# An antibody Fv against a molybdopterin synthase sulfur carrier subunit

The target was the molybdopterin synthase sulfur carrier subunit from unclassified Chloroflexota.

Target sequence: MWELEGVDVGYFSKLWVNQAMKKVISIEFFGMQRAVTKTDSIYMPIAENMRVNDALEYVKNQYPKLPLDKGMVLITVNQEMASLDTMLKANDSVLFLPFISGG

Starting Fv, numbered sequentially along each chain: VH: QVQLQESGPGLVKPSETLSVTCTVSGGFDSEGPSPWGWIRQPPGKGLEWIGSILDEDDTSYNPSLKSRVTISVDTSKNQFSLKLSSVTAADTAVYYCARAGPFTRSGGKVRFPNYFQHWGQGTLVTVSS VL: DIQMTQSPSTLSASVGDSVTITCRASQSIDDELAWYQQKPGKAPKLLIYKADLLYSGVPSRFSGSGSGTEFTLTISSLQPDDFATYYCQQDYDPPLTFGQGTKLEIK

Co-folded model of the target and the binder:
Amino acid sequence: MWELEGVDVGYFSKLWVNQAMKKVISIEFFGMQRAVTKTDSIYMPIAENMRVNDALEYVKNQYPKLPLDKGMVLITVNQEMASLDTMLKANDSVLFLPFISGG
Amino acid sequence: QVQLQESGPGLVKPSETLSVTCTVSGGFDSEGPSPWGWIRQPPGKGLEWIGSILDEDDTSYNPSLKSRVTISVDTSKNQFSLKLSSVTAADTAVYYCARAGPFTRSGGKVRFPNYFQHWGQGTLVTVSS
Amino acid sequence: DIQMTQSPSTLSASVGDSVTITCRASQSIDDELAWYQQKPGKAPKLLIYKADLLYSGVPSRFSGSGSGTEFTLTISSLQPDDFATYYCQQDYDPPLTFGQGTKLEIK
């Protein structure tokens, strides 16, 4: 069941949203990323042969000020370690964690 | 990237129906679900939201126009259309179609934003005898 | 309906100045506010959404702030390209409503 904020639920069909959610991957935000993006997750439409690198570029285009350097991020897909070359499928959940130097 | 283009008659007689169509290059689903809106601007004046649509059964209309407005979608043609009935000179305006921002999730809820990130070039429709 | 009131209606400034345009909502809209730039004969362009998030491709001299009922758009170090009309818009509650616009003119 989906609930909406900022727009009355009666404006848009939840069935259409539910079917569209079967054709996307989610990109999850952590810590200060949520402050920068003002959201917990965004969604990317999935197409054949998409990889984690495509999700990274999608996020960088949507949030240019989010610091996501390729060599400075840890990546998970469905809570398992992944790489920029990892293949994505519908309903995958991707997380980019910035590497924190000086730890 | 999505491109939007309005097409319409340019001139409509009073009491008739104004009709404008927006063609969406790349299709509605190429970038995920998002509301699609119609906004108008009378010459030299500000912007007025007419309504938005997500799919065939989900529309939202400005109450000031609701009795006269219909927004519809034809996914096979990648088009969505505005019809405004019983027009008067007050309906003379540039009519814009637009795509809203992408949906997100926050606090466990899905959100469909209604700020408009991509706009067509606009088409002037004049209501005159 | 939520009324959006911009001030000033017209603002004169010179290249290199910094200017601030304000937008007031008739009730709290949290951070659900967008800013648009419009030049004559052109469609509006999105600048800022969620009160302070810069849209992709918009120069960093544009910034937004505010929450609740009071919001500002600041343009630092004005460029010739920045002389235009600016609109705020709330997307908190339908009907979606715009401010009446602020025309930024060259002094």

All structures and outcomes here were computed predictions, not measurements.

## The loops around target Phe12 and Trp16

Under the first variant, heavy phenylalanine 112 to valine with heavy asparagine 114 to glutamine, interaction with the target was predicted to be favoured. In CDR-H3, Phe112 had rested on target Val17, whereas Val112 met target Phe12 and formed a backbone hydrogen bond with target Trp2. Heavy Gln114 also reached target Phe12. The pose shifted, bringing heavy Pro102 against target Ile42 and Gln62 and pairing the backbones of heavy Phe103 and target Tyr43. This reseating may explain the gain, and both mutations were kept.

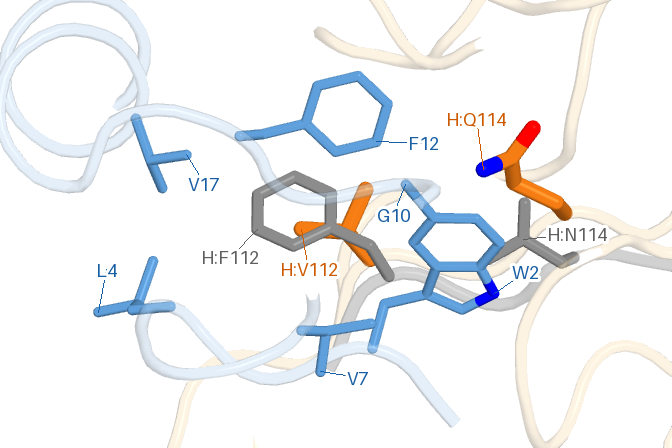
Heavy phenylalanine 112 to valine and asparagine 114 to glutamine, with old side chains gray, new ones orange, and target residues including Trp2, Phe12 and Val17 blue. The close-ups each come from a single predicted structure, whose polar contacts are dashed; the text counts only contacts that most of the models share.

Next came heavy glycine 32 to proline and light lysine 50 to arginine: predicted binding worsened greatly. Heavy Pro32 gained contact with target Pro45 and Tyr58, and light Arg50 held target Lys38 as the lysine had. However, heavy Pro102 left target Ile42, and heavy Thr104 left target Thr39. Local gains in CDR-H1 apparently could not offset a loosened CDR-H3.

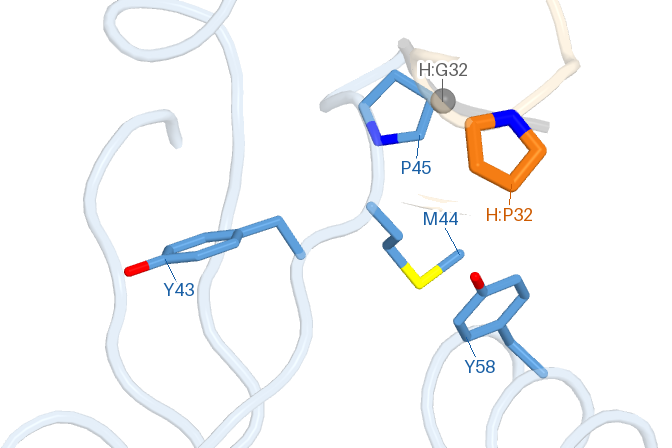
Heavy glycine 32 to proline, with target Pro45 and Tyr58.

I'd call heavy leucine 54 to tyrosine with light proline 94 to leucine a predicted loser for binding. In CDR-H2, Leu54 had touched target Phe12 and Trp16, but Tyr54 engaged only the tryptophan. The pose moved, heavy Pro35 also lost target Phe12, and light Leu94 found no lasting partner. The tyrosine ring may have been too bulky here.

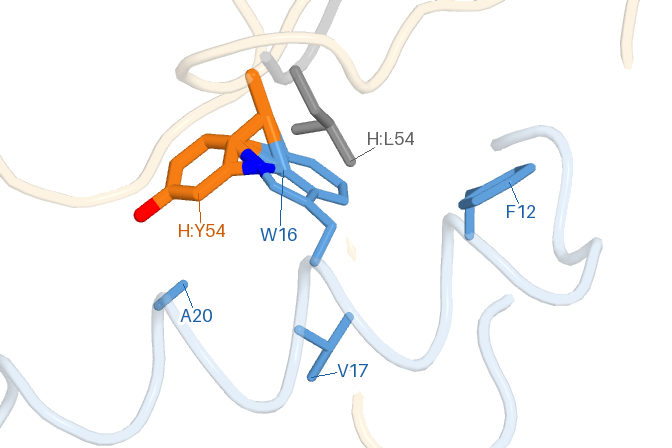
Heavy leucine 54 to tyrosine, with target Phe12 and Trp16.

With heavy leucine 54 to asparagine and light tyrosine 92 to aspartate, the modelled interaction was favoured. Heavy Asn54 retained target Phe12 and Trp16, while light position 92 gave up a backbone bond to target Met1. Heavy Glu56 and Val112 now reached target Trp16, and heavy Val110 reached target Met21. Perhaps the smaller side chains let the loops settle closer. This became the best design so far.

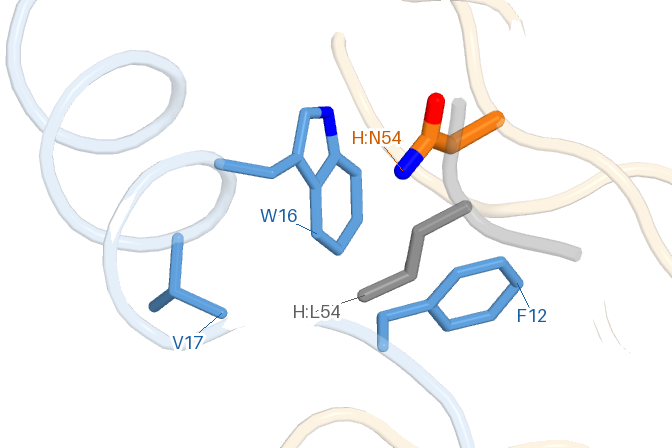
Heavy leucine 54 to asparagine, with target Phe12, Trp16 and Val17.

For light glutamate 32 to tyrosine and light aspartate 93 to serine, predicted binding held about level. Light Asp93 had only grazed target Tyr11, and neither new residue made a persistent contact. A new salt bridge between heavy Asp55 and target Lys23 may have balanced losses such as the bond from heavy Asp58 to target Ser13. The pair was not kept.

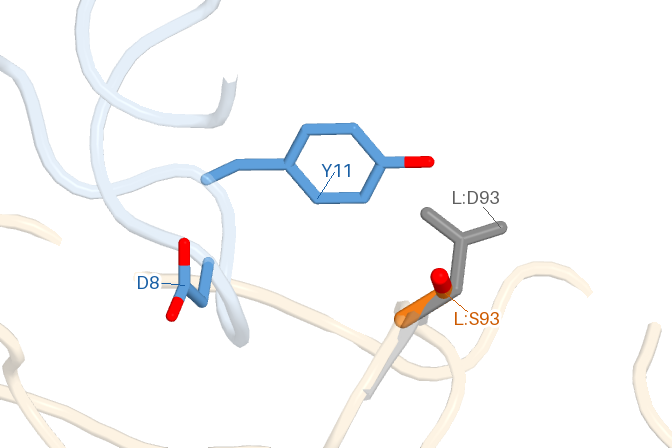
Light aspartate 93 to serine, with target Asp8 and Tyr11.

I'd rate heavy serine 30 to tryptophan with heavy serine 52 to phenylalanine neutral for predicted binding. Heavy Phe52 leaned on target Phe12, which the serine had scarcely reached, but heavy Trp30 found no steady partner and heavy Val112 lost target Trp16. The extra aromatic surface brought no evident benefit and was set aside.

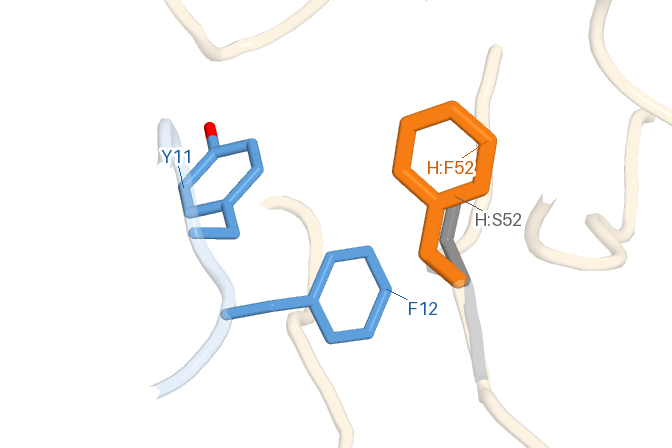
Heavy serine 52 to phenylalanine, with target Tyr11 and Phe12.

## CDR-H3 and the target strand from Asp40 to Tyr43

Under heavy proline 102 to glutamine and light lysine 50 to asparagine, interaction was predicted to be strongly disfavoured. The proline had nestled against target Ile42, Tyr58 and Gln62, while glutamine kept only Tyr58, adding a hydrogen bond to it. Heavy Phe103 lost its backbone pairing with target Tyr43, and light Tyr49 lost target Gln62. Light Asn50 preserved the backbone bond to target Lys38, so the contacts pointed toward the missing proline, though they could not clear the light mutation.

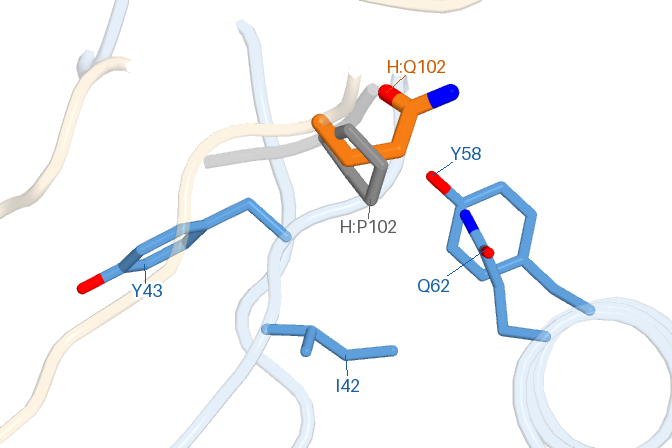
Heavy proline 102 to glutamine, with target Ile42, Tyr58 and Gln62.

The next mutations were heavy phenylalanine 103 to valine and heavy glutamine 114 back to asparagine: computed binding worsened. Valine still touched target Trp16, Met21 and Tyr43, but lost Ala20 and the backbone bond to Tyr43. Heavy Asn114 lacked the glutamine's contact with target Tyr11, and heavy Pro102 came away from its partners. A short, branched side chain probably filled this broad hydrophobic patch less well than a ring.

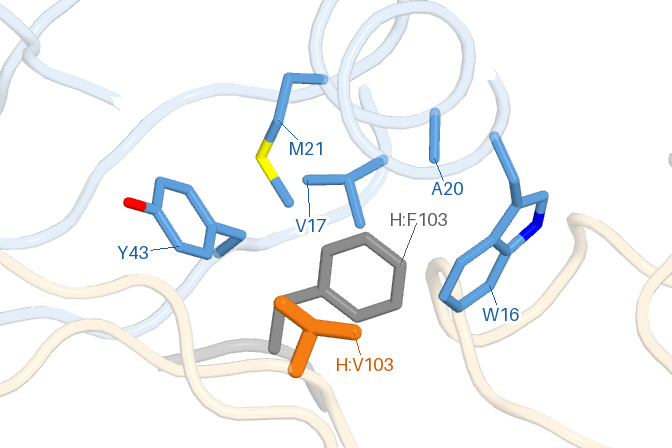
Heavy phenylalanine 103 to valine, with target Trp16, Ala20, Met21 and Tyr43.

I'd call heavy phenylalanine 103 to tryptophan with light aspartate 93 to arginine neutral for modelled binding. Tryptophan preserved the phenylalanine's contacts, including the backbone pairing, and added target Val17. Light Arg93 bonded through its backbone to target Tyr11 and heavy Phe28 gained packing, but heavy Thor104 lost target Ile42. The patch seemed to tolerate a larger ring, yet the best design so far stayed unchanged.

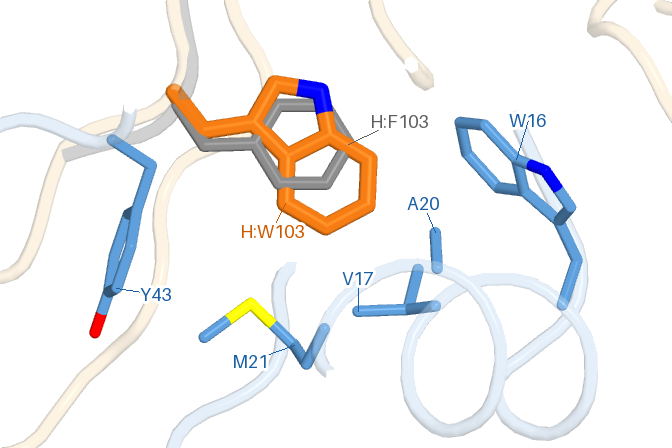
Heavy phenylalanine 103 to tryptophan, with target Trp16, Val17, Met21 and Tyr43.

With heavy proline 102 to threonine and heavy glycine 108 to lysine, the predicted interaction was disfavoured. Threonine lost the proline's packing and only brushed target Tyr43, whose backbone bond with heavy Phe103 broke again. New salt bridges, including one from heavy Lys108 to target Glu5, did not compensate. Both replacements of heavy Pro102 suggested that its rigid ring helped align the loop with the strand.

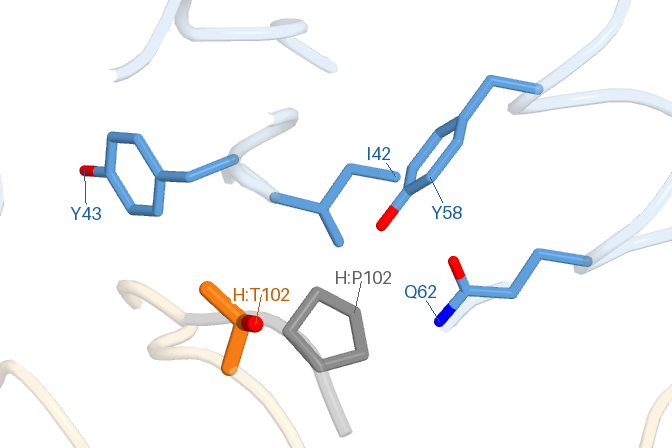
Heavy proline 102 to threonine, with target Ile42, Tyr43, Tyr58 and Gln62.

Then came heavy arginine 105 to leucine and light leucine 53 to phenylalanine: predicted binding fell sharply. Heavy Leu105 kept the backbone bonds to target Thr39, Asp40 and Ser41. Being nonpolar, it could not reproduce arginine's salt bridge to target Glu28 or its side-chain hydrogen bonds to target Ser41 and Tyr43. Light Phe53 added target Thr37, but light Asp31 and Lys50 lost their bonds to target Lys38. Either set of polar losses could have been costly.

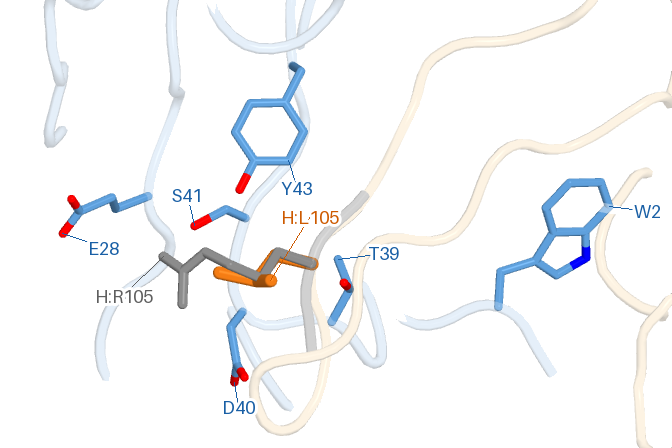
Heavy arginine 105 to leucine, with target Glu28, Ser41 and Tyr43.

## CDR-H1, CDR-H2 and the surrounding loops

I'd judge heavy proline 33 to asparagine with light tyrosine 55 to phenylalanine neutral for predicted binding. Heavy Pro33 had lain against target Ala20 and Val24, whereas asparagine merely skimmed target Trp16 and Pro45. Light position 55 remained at the fringe, near target Gln62 and Pro64. This proline's packing appeared dispensable, though neither mutation was adopted.

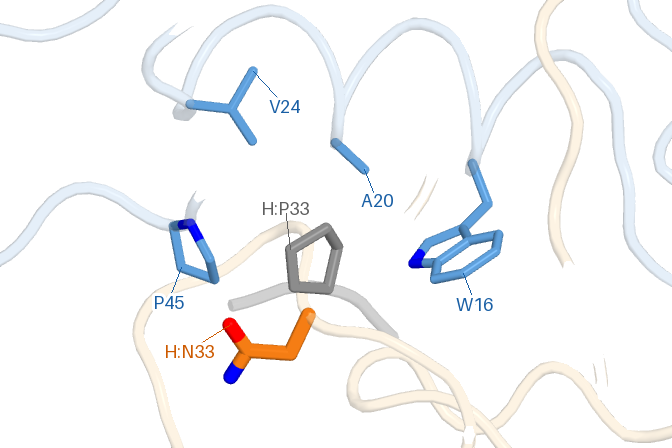
Heavy proline 33 to asparagine, with target Trp16, Ala20, Val24 and Pro45.

Under heavy isoleucine 53 to phenylalanine and light proline 94 to lysine, the computed interaction was heavily disfavoured. Heavy position 53 lost its faint contact with target Phe12, and light position 94 exchanged target Gly10 and Tyr11 for Trp2. Hydrogen bonds from heavy Asp55 to target Trp16 and from heavy Asp58 to target Ser13 disappeared. The added bulk or the new charge may have unsettled CDR-H2.

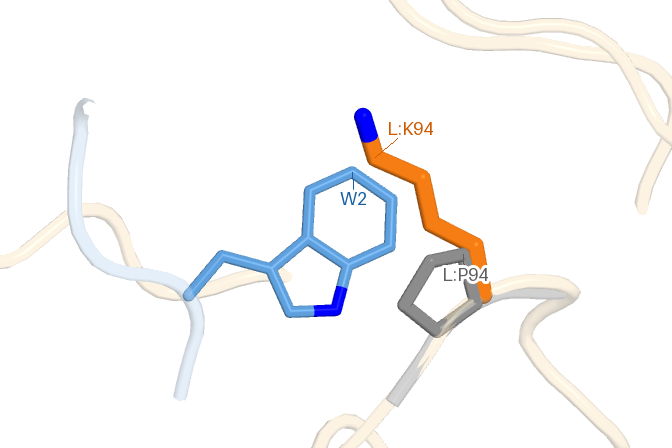
Light proline 94 to lysine near target Trp2, with the old binder laid onto the new pose.

For heavy aspartate 58 to glutamate and light proline 94 to leucine, predicted binding improved. Heavy Glu58 maintained the contact with target Phe12 and the hydrogen bonds to target Ser13, and now also packed against that serine, plausibly through its extra methylene. Light Leu94 rested on target Tyr11. The same leucine had accompanied heavy Tyr54 in a poorer variant, showing how little a pair reveals about either member alone. Both mutations were carried forward.

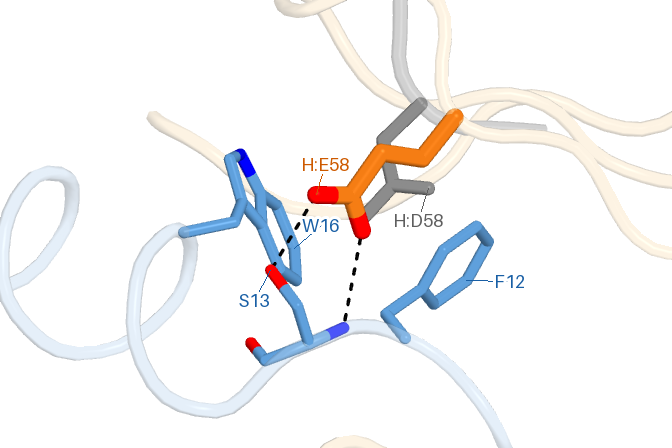
Heavy aspartate 58 to glutamate, with target Phe12, Ser13 and Trp16.

I'd call heavy asparagine 54 back to leucine with heavy arginine 111 to glutamine a predicted loser against the best design so far. Heavy Leu54 kept target Trp16 but traded Phe12 for Trp2, and heavy Gln111 met target Met1. Nearby, heavy Glu56 left target Trp16 and heavy Glu58 lost a hydrogen bond to target Ser13. This again suggested that compact, polar asparagine suited the loop, although it was never tested alone.

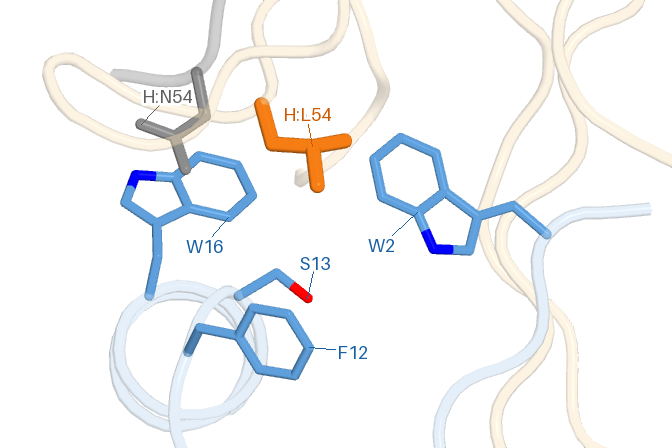
Heavy asparagine 54 to leucine, with target Trp2, Phe12, Ser13 and Trp16.

With heavy serine 60 to leucine and light serine 56 to arginine, the modelled interaction was essentially unaffected. Light Arg56 reproduced serine's packing and backbone pairing with target Asn61, as might be expected of a largely main-chain contact. Heavy Leu60 gained target Tyr11 and Phe12, while light Leu54 lost target Lys65. These changes may have cancelled, and the pair was left behind.

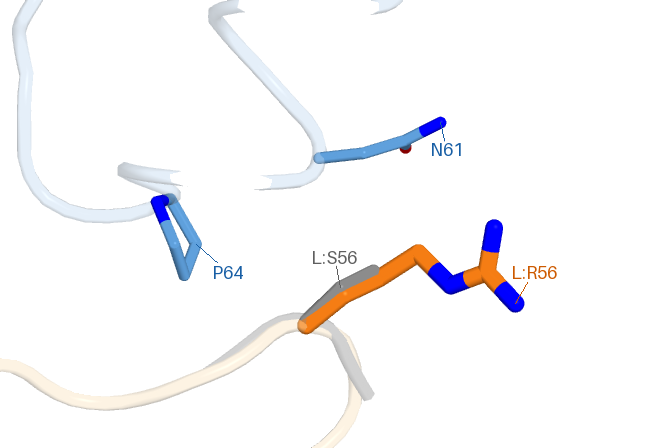
Light serine 56 to arginine, with target Asn61 and Pro64.

Next were heavy threonine 59 to isoleucine and heavy threonine 104 to lysine: predicted binding worsened greatly. No reliable pose emerged, so there were no new contacts to explain the result. Heavy Thr59 had hardly touched target Phe12, whereas heavy Thr104 had sat against target Thr39 and Ile42. A long, charged lysine may not have fitted there, but that remained conjecture.

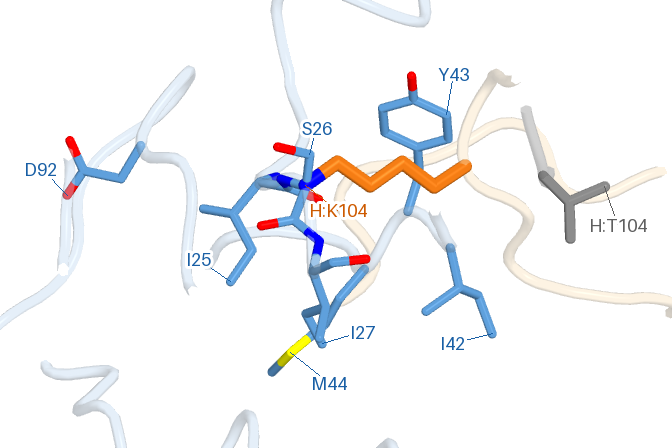
Heavy threonine 104 to lysine near target Ile27, Ile42 and Tyr43, with the variant laid onto the earlier design's pose.

## The whole interface

The best design overall carried heavy Asn54, Glu58, Val112 and Gln114 with light Asp92 and Leu94. It was predicted to bind far better than the starting Fv, and its interface was modelled with confidence.

Final sequence: VH: QVQLQESGPGLVKPSETLSVTCTVSGGFDSEGPSPWGWIRQPPGKGLEWIGSINDEDETSYNPSLKSRVTISVDTSKNQFSLKLSSVTAADTAVYYCARAGPFTRSGGKVRVPQYFQHWGQGTLVTVSS VL: DIQMTQSPSTLSASVGDSVTITCRASQSIDDELAWYQQKPGKAPKLLIYKADLLYSGVPSRFSGSGSGTEFTLTISSLQPDDFATYYCQQDDDLPLTFGQGTKLEIK

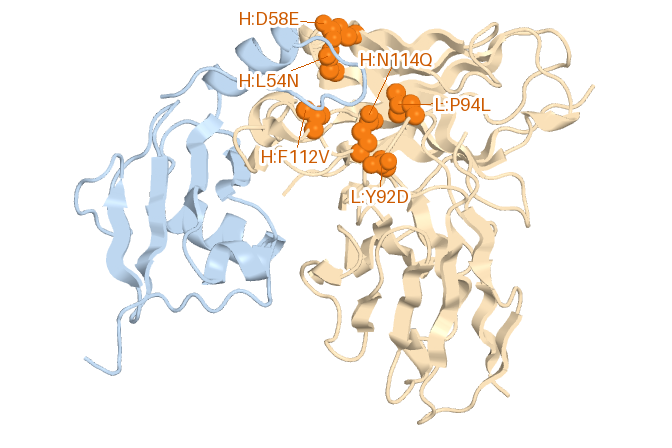
The final complex, with the target pale blue, the binder pale orange and side chains that differ from the start as orange spheres.

The predictions favoured a CDR-H3 paired backbone to backbone with the target strand from Asp40 to Tyr43. That arrangement used a rigid proline at heavy 102, an aromatic ring at 103, a compact threonine at 104 and a hydrogen-bonding arginine at 105. Further along, heavy Val110 and Val112 paired with the target's backbone around Asp8 and supplied small hydrophobic side chains.

Around target Phe12, Ser13 and Trp16, the preferred CDR-H2 had a small polar residue at heavy 54 and a hydrogen-bonding glutamate at heavy 58. On the light chain, acidic Asp31 and Asp52 joined Lys50 and Leu53 around target Lys38, while light Tyr49 held target Gln62 and light Leu94 covered target Tyr11.

Since mutations came in pairs, each preference was an inference. With that caution, the predictions favoured avoiding bulky rings at heavy 53, heavy 54 and light 53, lysine at heavy 104 or light 94, proline at heavy 32, and replacement of light Lys50. Above all, they favoured preserving the fit of CDR-H3 along the strand over adding salt bridges or packing at the rim.